Nanobody Design Against a Pancrustacean EF-Hand Protein

The target was an EF-hand domain-containing protein from Pancrustacea, possibly a single domain of it: MDKISAAQLEVLKRTFSMFDSDKSGFVPTNKIAGILNTLDIKFSEDDVVKKIETIDTGNEGKLNFDNFLIILGNYMAEDDEDDEAMYEELKEAFRLYDKEGNGYITTSTLKEILKELDNKLSDEDLDGIIEEIDEDGSGTVDFDEFMEMMTG

The starting nanobody, numbered sequentially along its chain, was: QVQLVESGGGLVQTGDSLRLSCAASGRTSSIIEMGWFRQAPGKERELVAAIFTAGGGTYYADFAKGRFTISRDNAKNMLYLRMSSLKPEDTAVYYCAAYRRLFFSGRFRLRRYWGQGTQVTVSS

The predicted pose of the binder on its target:
């Protein structure tokens, strides 16, 4: 819970409130996929079911806010990640593969770079990142555009 | 980056209506929620209303229900707040906010952006 940023917590509270229209203090477990869609989080239906079963041990079909946070926390980045250090590693890796200084690399090369820099990334994570960056399907990634996407 | 620019504030009288606008620019395609906050002198900034990009679900603070309407034009990247039946207690600086999803390491990560604010003053 202390790993969720203030901005993330604000959005999660509003989302919980929106799906708890009766103000019961609970959201139905069958609404979790809709919540993930509202937040634009990519997920596997099977994975969500398994995570819910781990938390809803009594099979009550509903989650209070604390248990909701536990479920959603599995999809959140940790607040204490060092973005600037990862940034510099990305720059150095990009320069290594873009030896000619063209300012772009292939999406498959980017996938390799990201996997080497953060071995916690699954293939699904990597595919999601590539899909967001390469919206037009060109198969190449402009370095400046990539860095803008990653820094906001 | 996301830049937010509010407009539409001003001096009005009790009972008047006012429409605030917020123009969003930059990396707007990954914004998942936008909202209006307000801050009166000596008080903490408080949520007024919010709207989600996907599905358009809305959330209103209790004081705003029935009087304020939030809406968004995704094609123009504009956020609006129509305020009616204004009261002196609505006097505040109104801020536009946007919550942008970032894909870093493939996990959900949010960054919140603020506008500069627009003054709304409601005289008795």
């Amino acid at each position: 819970m202390d790993k969720i940023s203030a901005a993330q917590l604000e959005v999660l509270k509003r989302t919980f409130s929106m799906f708890d229209s009766d103000k019961s203090g609970f959201v139905p477990t069958n609404k979790i996929a809709g919540i993930l869609n509202t937040l634009d989080i990519k997920f596997s239906e099977d994975d969500v079911v398994k995570k819910i079963e781990t938390i809803d041990t009594g099979n009550e079909g509903k989650l209070n806010f604390d248990n909701f946070l536990i479920i959603l926390g599995n999809y959140m980045a940790e607040d204490d990640e060092d973005d600037e250090a990862m940034y510099e590693e990305l720059k150095e890796a990009f320069r290594l593969y873009d030896k000619e200084g063209n300012g772009y690399i292939t999406t498959s090369t980017l996938k390799e770079i990201l996997k080497e820099l953060d071995n916690k990334l699954s293939d699904e994570d990597l595919d999601g990142i590539i899909e967001e960056i390469d919206e037009d399907g060109s198969g190449t990634v402009d370095f400046d555009e990539f860095m803008e996407m990653m820094t906001g | 980056q996301v830049q937010l620019v509010e407009s539409g504030g001003g001096l009005v009288q009790t009972g008047d209506s006012l429409r605030l606008s917020c123009a969003a620019s930059g990396r707007t395609s990954s914004i998942i929620e936008m909202g209006w906050f307000r801050q009166a002198p000596g008080k903490e900034r408080e949520l007024v209303a919010a709207i989600f990009t996907a599905g358009g679900g809305t959330y209103y603070a209790d004081f705003a229900k029935g009087r304020f309407t939030i809406s968004r034009d995704n094609a123009k990247n504009m956020l609006y707040l129509r305020m009616s039946s204004l009261k002196p207690e609505d006097t505040a600086v109104y801020y536009c906010a946007a919550y942008r999803r970032l894909f870093f390491s493939g996990r959900f990560r949010l960054r919140r952006y603020w506008g500069q604010g627009t003054q709304v003053t409601v005289s008795s």

Every structure and binding outcome described here came from computational prediction, and none was measured.

We began with a candidate that changed the nanobody's Phe52 to Glu, Arg101 to Tyr, Arg109 to Tyr and Tyr113 to Val. Predicted binding was greatly reduced relative to the template, meaning the best design so far. No reliable complex emerged. Phe52 had rested on the target's Val11, Thr15, Met18 and Thr38, and both arginines had paired with target carboxylates, so putting a charge on a largely nonpolar patch while removing salt bridges was plausibly costly.

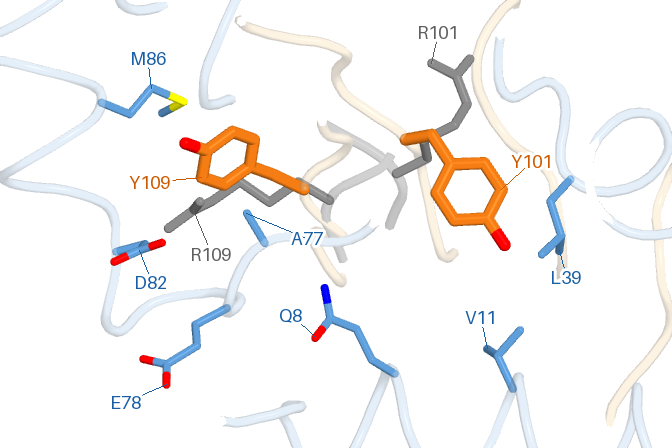
Arg109 to Tyr and Arg101 to Tyr with target residues including Leu39, Ala77 and Asp82, with old side chains gray, new ones orange and the target's residues blue. Throughout, dashed lines are the polar contacts of just the one model drawn; some don't hold up in repeat predictions, and the text doesn't count them.

Next came Phe52 to Leu, Leu102 to Pro, Phe103 to Pro and Gly106 to Ser. Predicted binding was essentially unchanged, and the template stayed. Leu52 still covered the target's Met18 and Thr38, suggesting that an aromatic ring was dispensable there. Pro103 met the target's Met149 instead of Ile129, while the binder's Arg101 lost its salt bridges.

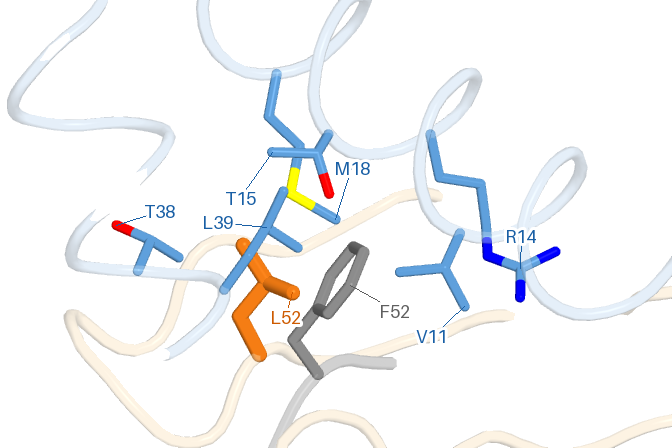
Phe52 to Leu with target Val11, Thr15, Met18 and Thr38.

With Ser29 to Arg and Leu110 to Trp, predicted affinity decreased. Arg29, in CDR1, only grazed an acidic stretch of the target. Trp110 reached beyond the target's Gln8 and Val11 to Leu12, Leu39 and Met76, but the binder's Tyr99 lost its hydrogen bonds to target Glu10 and Arg14. The larger ring may have gained contact at its neighbors' expense.

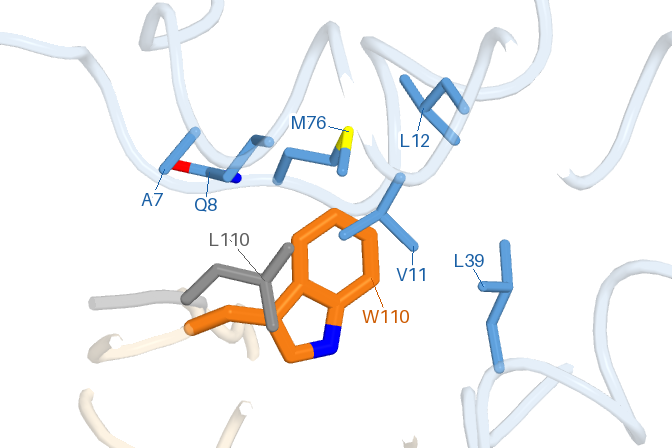
Leu110 to Trp with target Gln8, Val11, Leu12, Leu39 and Met76.

Another candidate combined Ala54 to Ser, Phe103 to Pro, Gly106 to Tyr and Phe108 to Trp. Predicted binding was improved, and this became the template. In CDR3, Trp108 kept the old ring's packing on the target's Leu39, Ile41 and Met76 and extended it to Gln8, Val11 and Leu12. It also hydrogen-bonded to the Leu39 backbone, something a phenyl ring cannot do. Pro103 lay on target Met150, while Ser54 and Tyr106 made only glancing contact. Tryptophan offered the clearest rationale, though it was not tested alone.

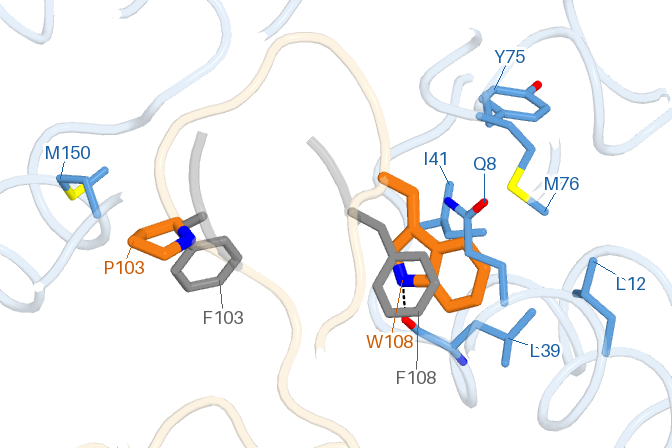
Phe108 to Trp and Phe103 to Pro with target Leu12, Leu39, Ile41, Met76 and Met150.

For Ser29 to Phe together with Arg101 to Gln, the predicted effect was negative. Phe29 found no lasting partner. Gln101, in CDR3, exchanged a salt bridge with the target's Asp40 for a hydrogen bond to its backbone, so a charge pair was given up without new hydrophobic packing in return.

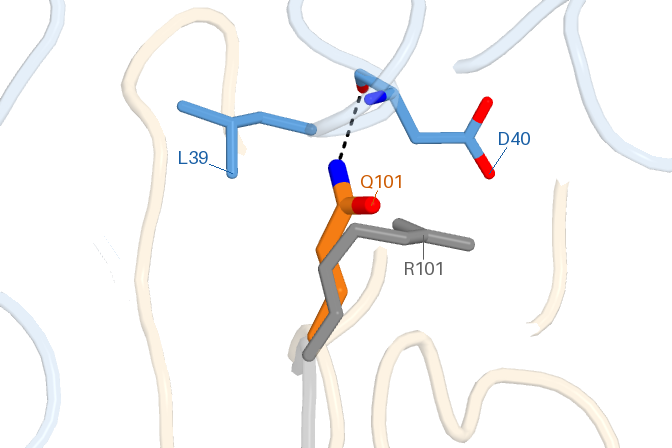
Arg101 to Gln with target Leu39 and Asp40.

We then came to Arg27 to Tyr, Ser105 to Arg, Trp108 to Val and Arg111 to Ser, which were computed to be unfavorable. The nanobody shifted. Tyr27 gained packing on the target's Ile129 but lost the salt bridge to Glu135, and Arg105 hardly engaged. Val108 kept target Ile41 and Met76 but no longer reached Leu12 or Leu39, and Ser111 let go of the target's C-terminus. The shorter side chains probably left CDR3 less well anchored.

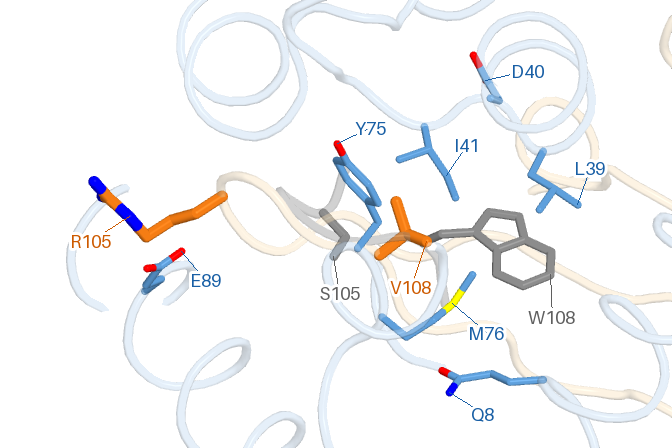
Trp108 to Val and Ser105 to Arg with target Leu39, Ile41, Met76 and Glu89.

Ser29 to Phe returned, now with Gly57 to Asp and Arg112 to Glu. Predicted affinity increased, and the template took on all three. This time Phe29 packed on the target's Asp125 and Ile129. Asp57, in CDR2, settled against target Met18, and Glu112 touched Ala7 in place of the former salt bridge to Glu10. The binder's Arg101 also paired with target Asp118. These gains apparently outweighed the loss of Tyr99's hydrogen bonds.

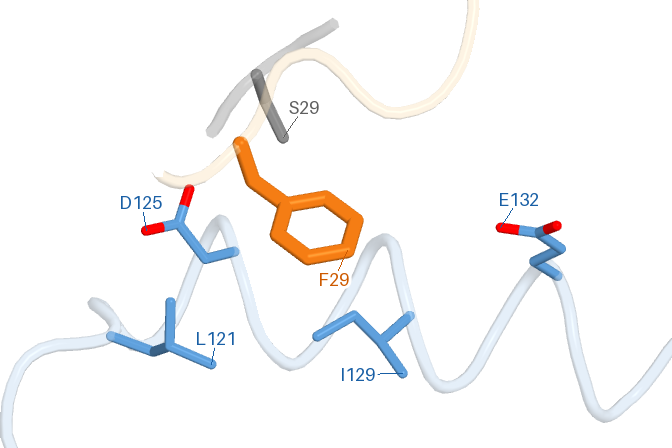
Ser29 to Phe with target Leu121, Asp125, Ile129 and Glu132.

The replacements Ile32 to Leu, Arg109 to Tyr and Leu110 to Ile were predicted to be severely damaging. The model could not place the nanobody with confidence. Arg109 had formed a salt bridge with the target's Asp83, which tyrosine could not preserve. The other replacements altered branching against target Leu39 and Val11, where shape may have mattered too.

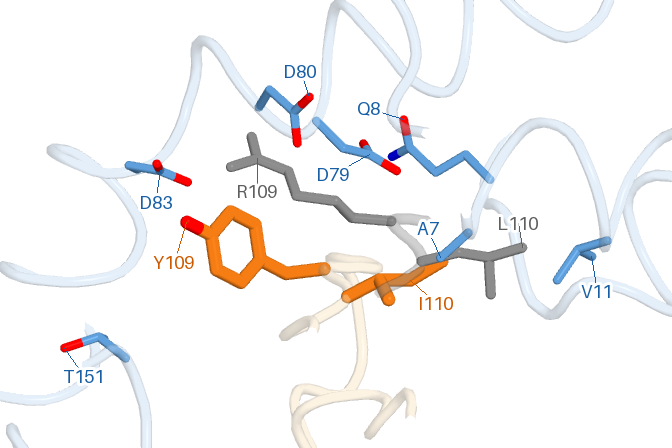
Arg109 to Tyr and Leu110 to Ile with target Gln8, Val11, Asp79 and Asp83.

When Arg100 to Thr was paired with Arg101 to Gln, predicted binding was greatly improved, giving a new template. Position 100 had no stable contact before or after. Gln101 gave up salt bridges to the target's Asp40 and Asp118 and bonded to the Asp40 backbone. The nanobody repositioned, carrying Phe29 onto target Leu114 and Leu117. Since the same glutamine had appeared in an unfavorable candidate, the benefit seemed to depend on context, perhaps on letting Phe29 reach this hydrophobic surface.

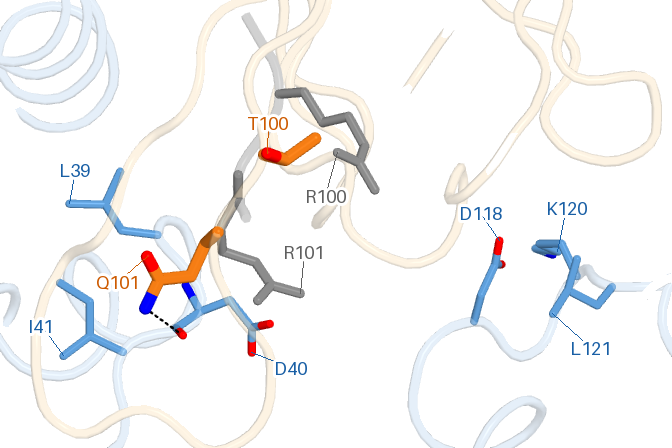
Arg101 to Gln and Arg100 to Thr with target Leu39, Asp40 and Asp118.

The following candidate carried Phe29 to Leu, Pro103 to Phe and Leu110 to Ile. Predicted affinity decreased sharply. As the binder moved, position 29 lost the target's Leu114, Leu117 and Met149, and position 103 lost Leu117 and Met150. Ile110 kept leucine's contacts, which pointed toward the vacated hydrophobic surface as the likelier cause.

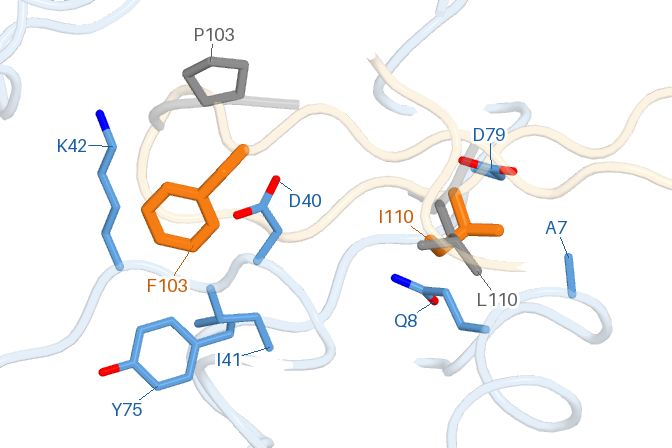
Pro103 to Phe and Leu110 to Ile with target Ala7, Gln8, Asp40 and Ile41.

Tyr59 to Val, Trp108 to Gln and Leu110 to Val were predicted to be tolerated, with no clear change, so the template remained. Val59 moved from the target's Arg14 and Ser17 to Met18, and Val110 stayed on Ala7 and Gln8. Gln108 still packed on target Leu12, Ile41 and Met76 and kept the backbone bond to Tyr75. A long polar side chain could apparently do much of tryptophan's job.

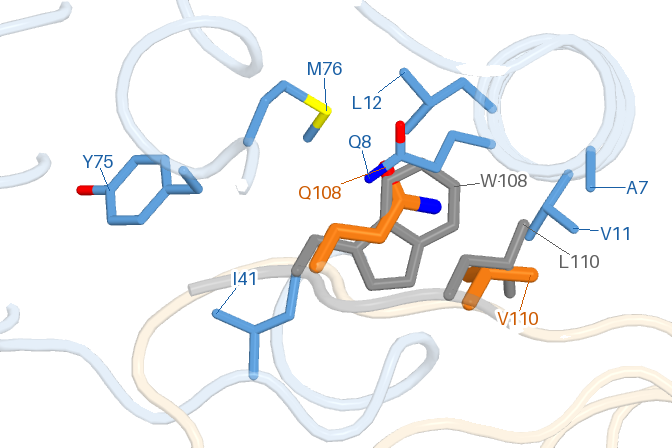
Trp108 to Gln and Leu110 to Val with target Ala7, Gln8, Leu12, Ile41 and Met76.

Three reversions followed, Phe29 to Ser, Gln101 to Arg and Trp108 to Phe, and the predicted effect was strongly negative. The binding position changed and Ser29 lost its hold on the target. Arg101 reproduced glutamine's contacts with target Asp40 without regaining a salt bridge, while Phe108 no longer reached Val11 or Leu12. Less hydrophobic packing in both loops was a reasonable explanation.

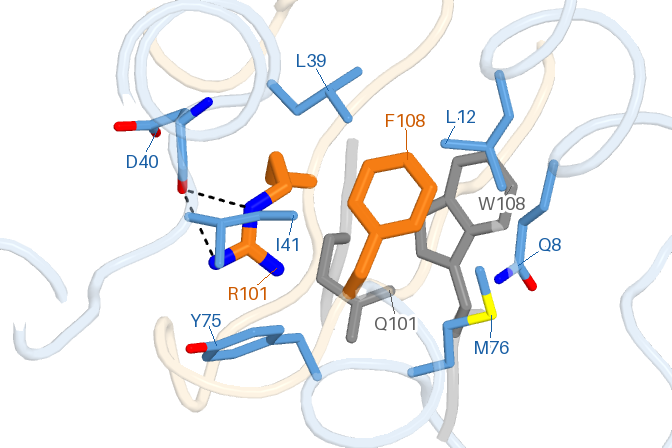
Trp108 to Phe and Gln101 to Arg with target Leu12, Leu39, Asp40 and Met76.

With Phe52 to Tyr, Tyr99 to Val, Phe104 to Leu and Leu110 to Pro, predicted binding was reduced. Phe104 had nestled among the target's Ala93, Ile113, Leu117, Phe146 and Met150, and leucine reached only Ala93 and Leu117. Val99 drew back from target Val11, and Pro110 from Ala7. New hydrogen bonds from Tyr52 to target Thr15 seemingly could not compensate.

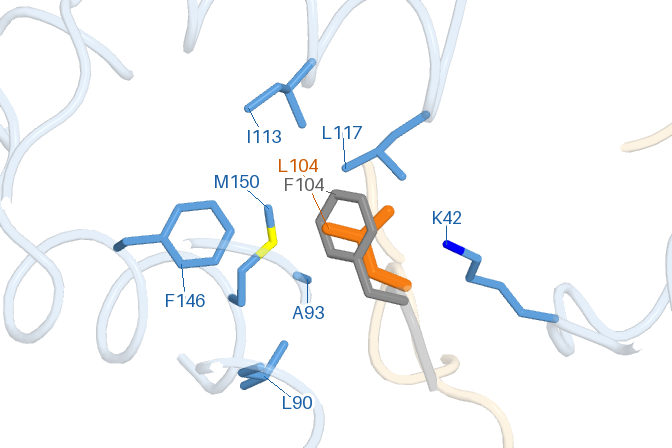
Phe104 to Leu with target Ala93, Ile113, Leu117, Phe146 and Met150.

The combination of Tyr59 to Pro, Tyr99 to Lys, Tyr106 to Ser and Arg107 to Tyr was computed to be highly unfavorable. No dependable structure resulted, leaving the cause uncertain. The tyrosines had covered the target's Arg14, Val11 and Lys42, among others, and Arg107 had bonded to the Met76 backbone. Proline might also have distorted the strand beside CDR2.

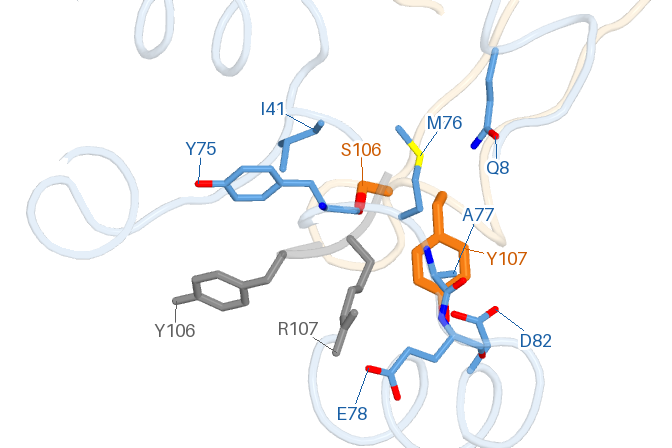
Arg107 to Tyr and Tyr106 to Ser, laid onto the template's pose, with target Tyr75, Met76 and Ala77.

Then came Ser105 to Leu, Tyr106 to Leu, Arg109 to Tyr and Glu112 to Asp. Predicted affinity decreased. Leu105 gained packing on the target's Met86 and Leu90 but lost hydrogen bonds to Lys42 and Glu89, and Leu106 came off Lys42. Tyr109 offered packing and a hydrogen bond in place of salt bridges to target Asp82 and Glu89, while Asp112 remained peripheral. This acidic edge seemed to prefer polar and cationic partners, although the binder's Phe29 also slipped off the target leucines.

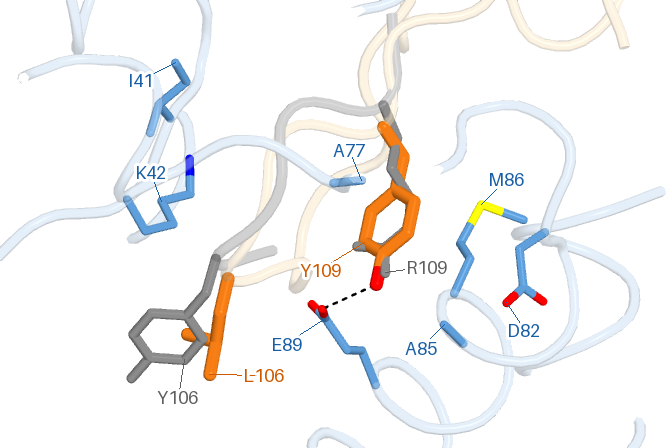
Arg109 to Tyr and Tyr106 to Leu with target Lys42, Asp82, Met86 and Glu89.

For Phe29 to Trp, Ser54 to Ala, Tyr106 to Phe and Leu110 to Ala, predicted binding was greatly reduced. Trp29 touched only the target's Met150, suggesting that a bigger ring fitted the leucine surface poorly. Phe106 kept target Lys42 but lost Glu89, Ala110 lost Ala7, and position 54 remained marginal.

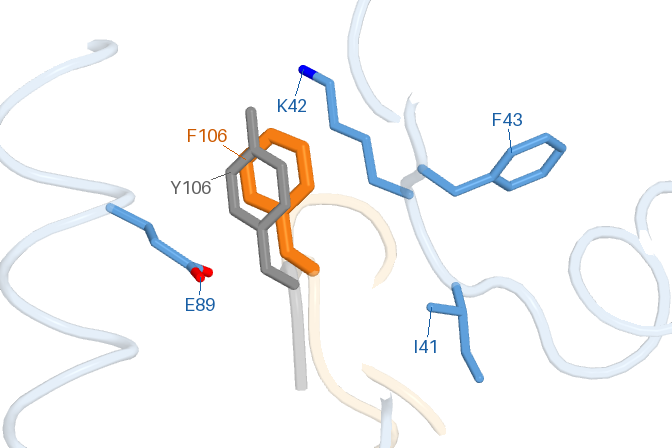
Tyr106 to Phe with target Ile41, Lys42, Phe43 and Glu89.

Two CDR1 replacements, Phe29 to Pro and Glu33 to Asp, were predicted to be very damaging. The complex could not be modelled reliably. Proline removed the ring that had covered the target's Leu114, Leu117 and Met149, and aspartate may have been too short to keep the salt bridge to target Arg14.

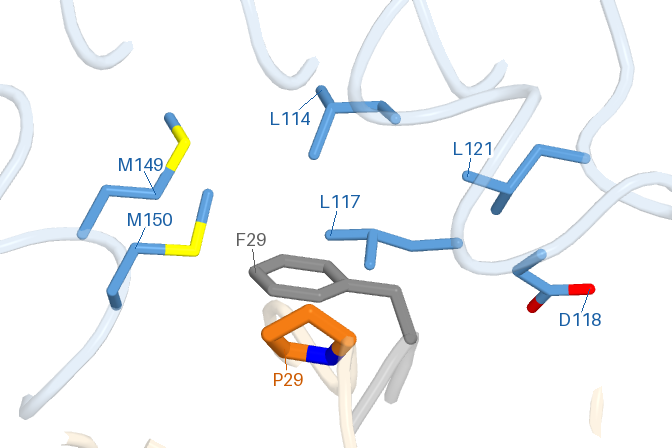
Phe29 to Pro, laid onto the template's pose, with target Leu114, Leu117 and Met149.

With Phe29 to Leu, Ile32 to Leu and Tyr99 to Thr, predicted affinity decreased steeply. Again there was no trustworthy placement. The original side chains had packed on the target's Leu117, Leu39 and Val11, respectively, so several hydrophobic supports may have weakened together.

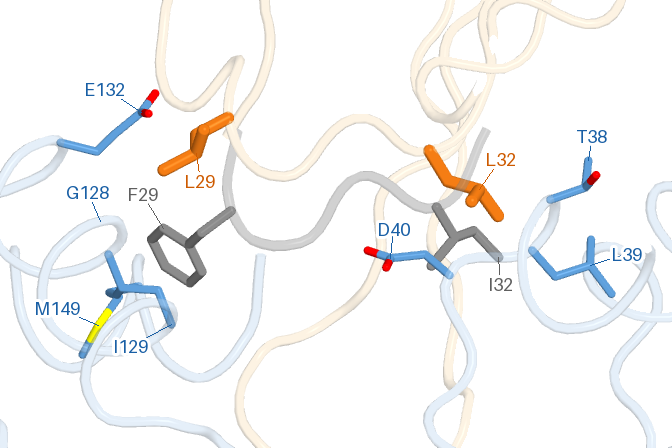
Phe29 to Leu and Ile32 to Leu with target Thr38, Leu39, Ile129 and Met149.

The best design overall was therefore the template established by Arg100 to Thr and Arg101 to Gln, which also carried Phe29, Ser54, Asp57, Pro103, Tyr106, Trp108 and Glu112. Its predicted binding was greatly improved over the start, and its interface was modelled with confidence.

Its sequence was: QVQLVESGGGLVQTGDSLRLSCAASGRTFSIIEMGWFRQAPGKERELVAAIFTSGGDTYYADFAKGRFTISRDNAKNMLYLRMSSLKPEDTAVYYCAAYTQLPFSYRWRLREYWGQGTQVTVSS

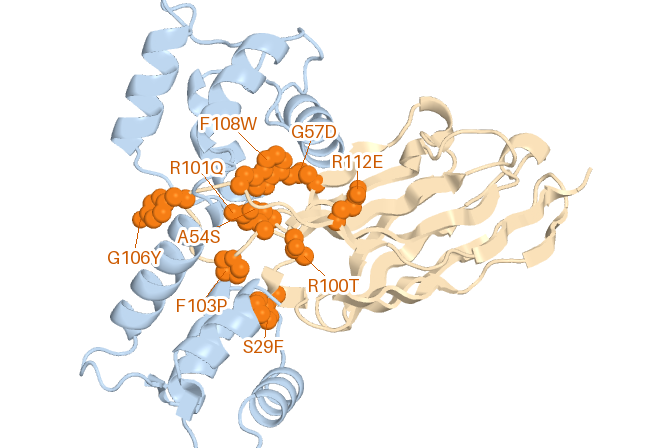
The whole final complex, with the target pale blue, the binder pale orange and side chains that differ from the start as orange spheres.

So what did this target want? Because replacements always came in groups, each preference was an inference. The predictions favored binder Phe29, Pro103 and Phe104 on the hydrophobic surface around the target's Leu117, Met149 and Met150. At binder position 108 they favored a long side chain reaching target Leu12, Ile41 and Met76, with tryptophan retained and glutamine tolerated. Medium aliphatic residues suited position 110, phenylalanine or leucine suited position 52, and Ile32 and Tyr99 supplied supporting packing.

Around these nonpolar anchors, the predictions favored binder Glu33 against target Arg14, and binder Ser105, Tyr106 and Arg109 along the edge formed by target Lys42, Asp82 and Glu89. Neutral Thr100 and Gln101 did best together once Phe29 was in place, so an acidic target did not reward every arginine. The changes to avoid were replacing Phe29 once it was seated, shrinking Phe104 or Tyr99, and trading the charge of Arg109 for tyrosine.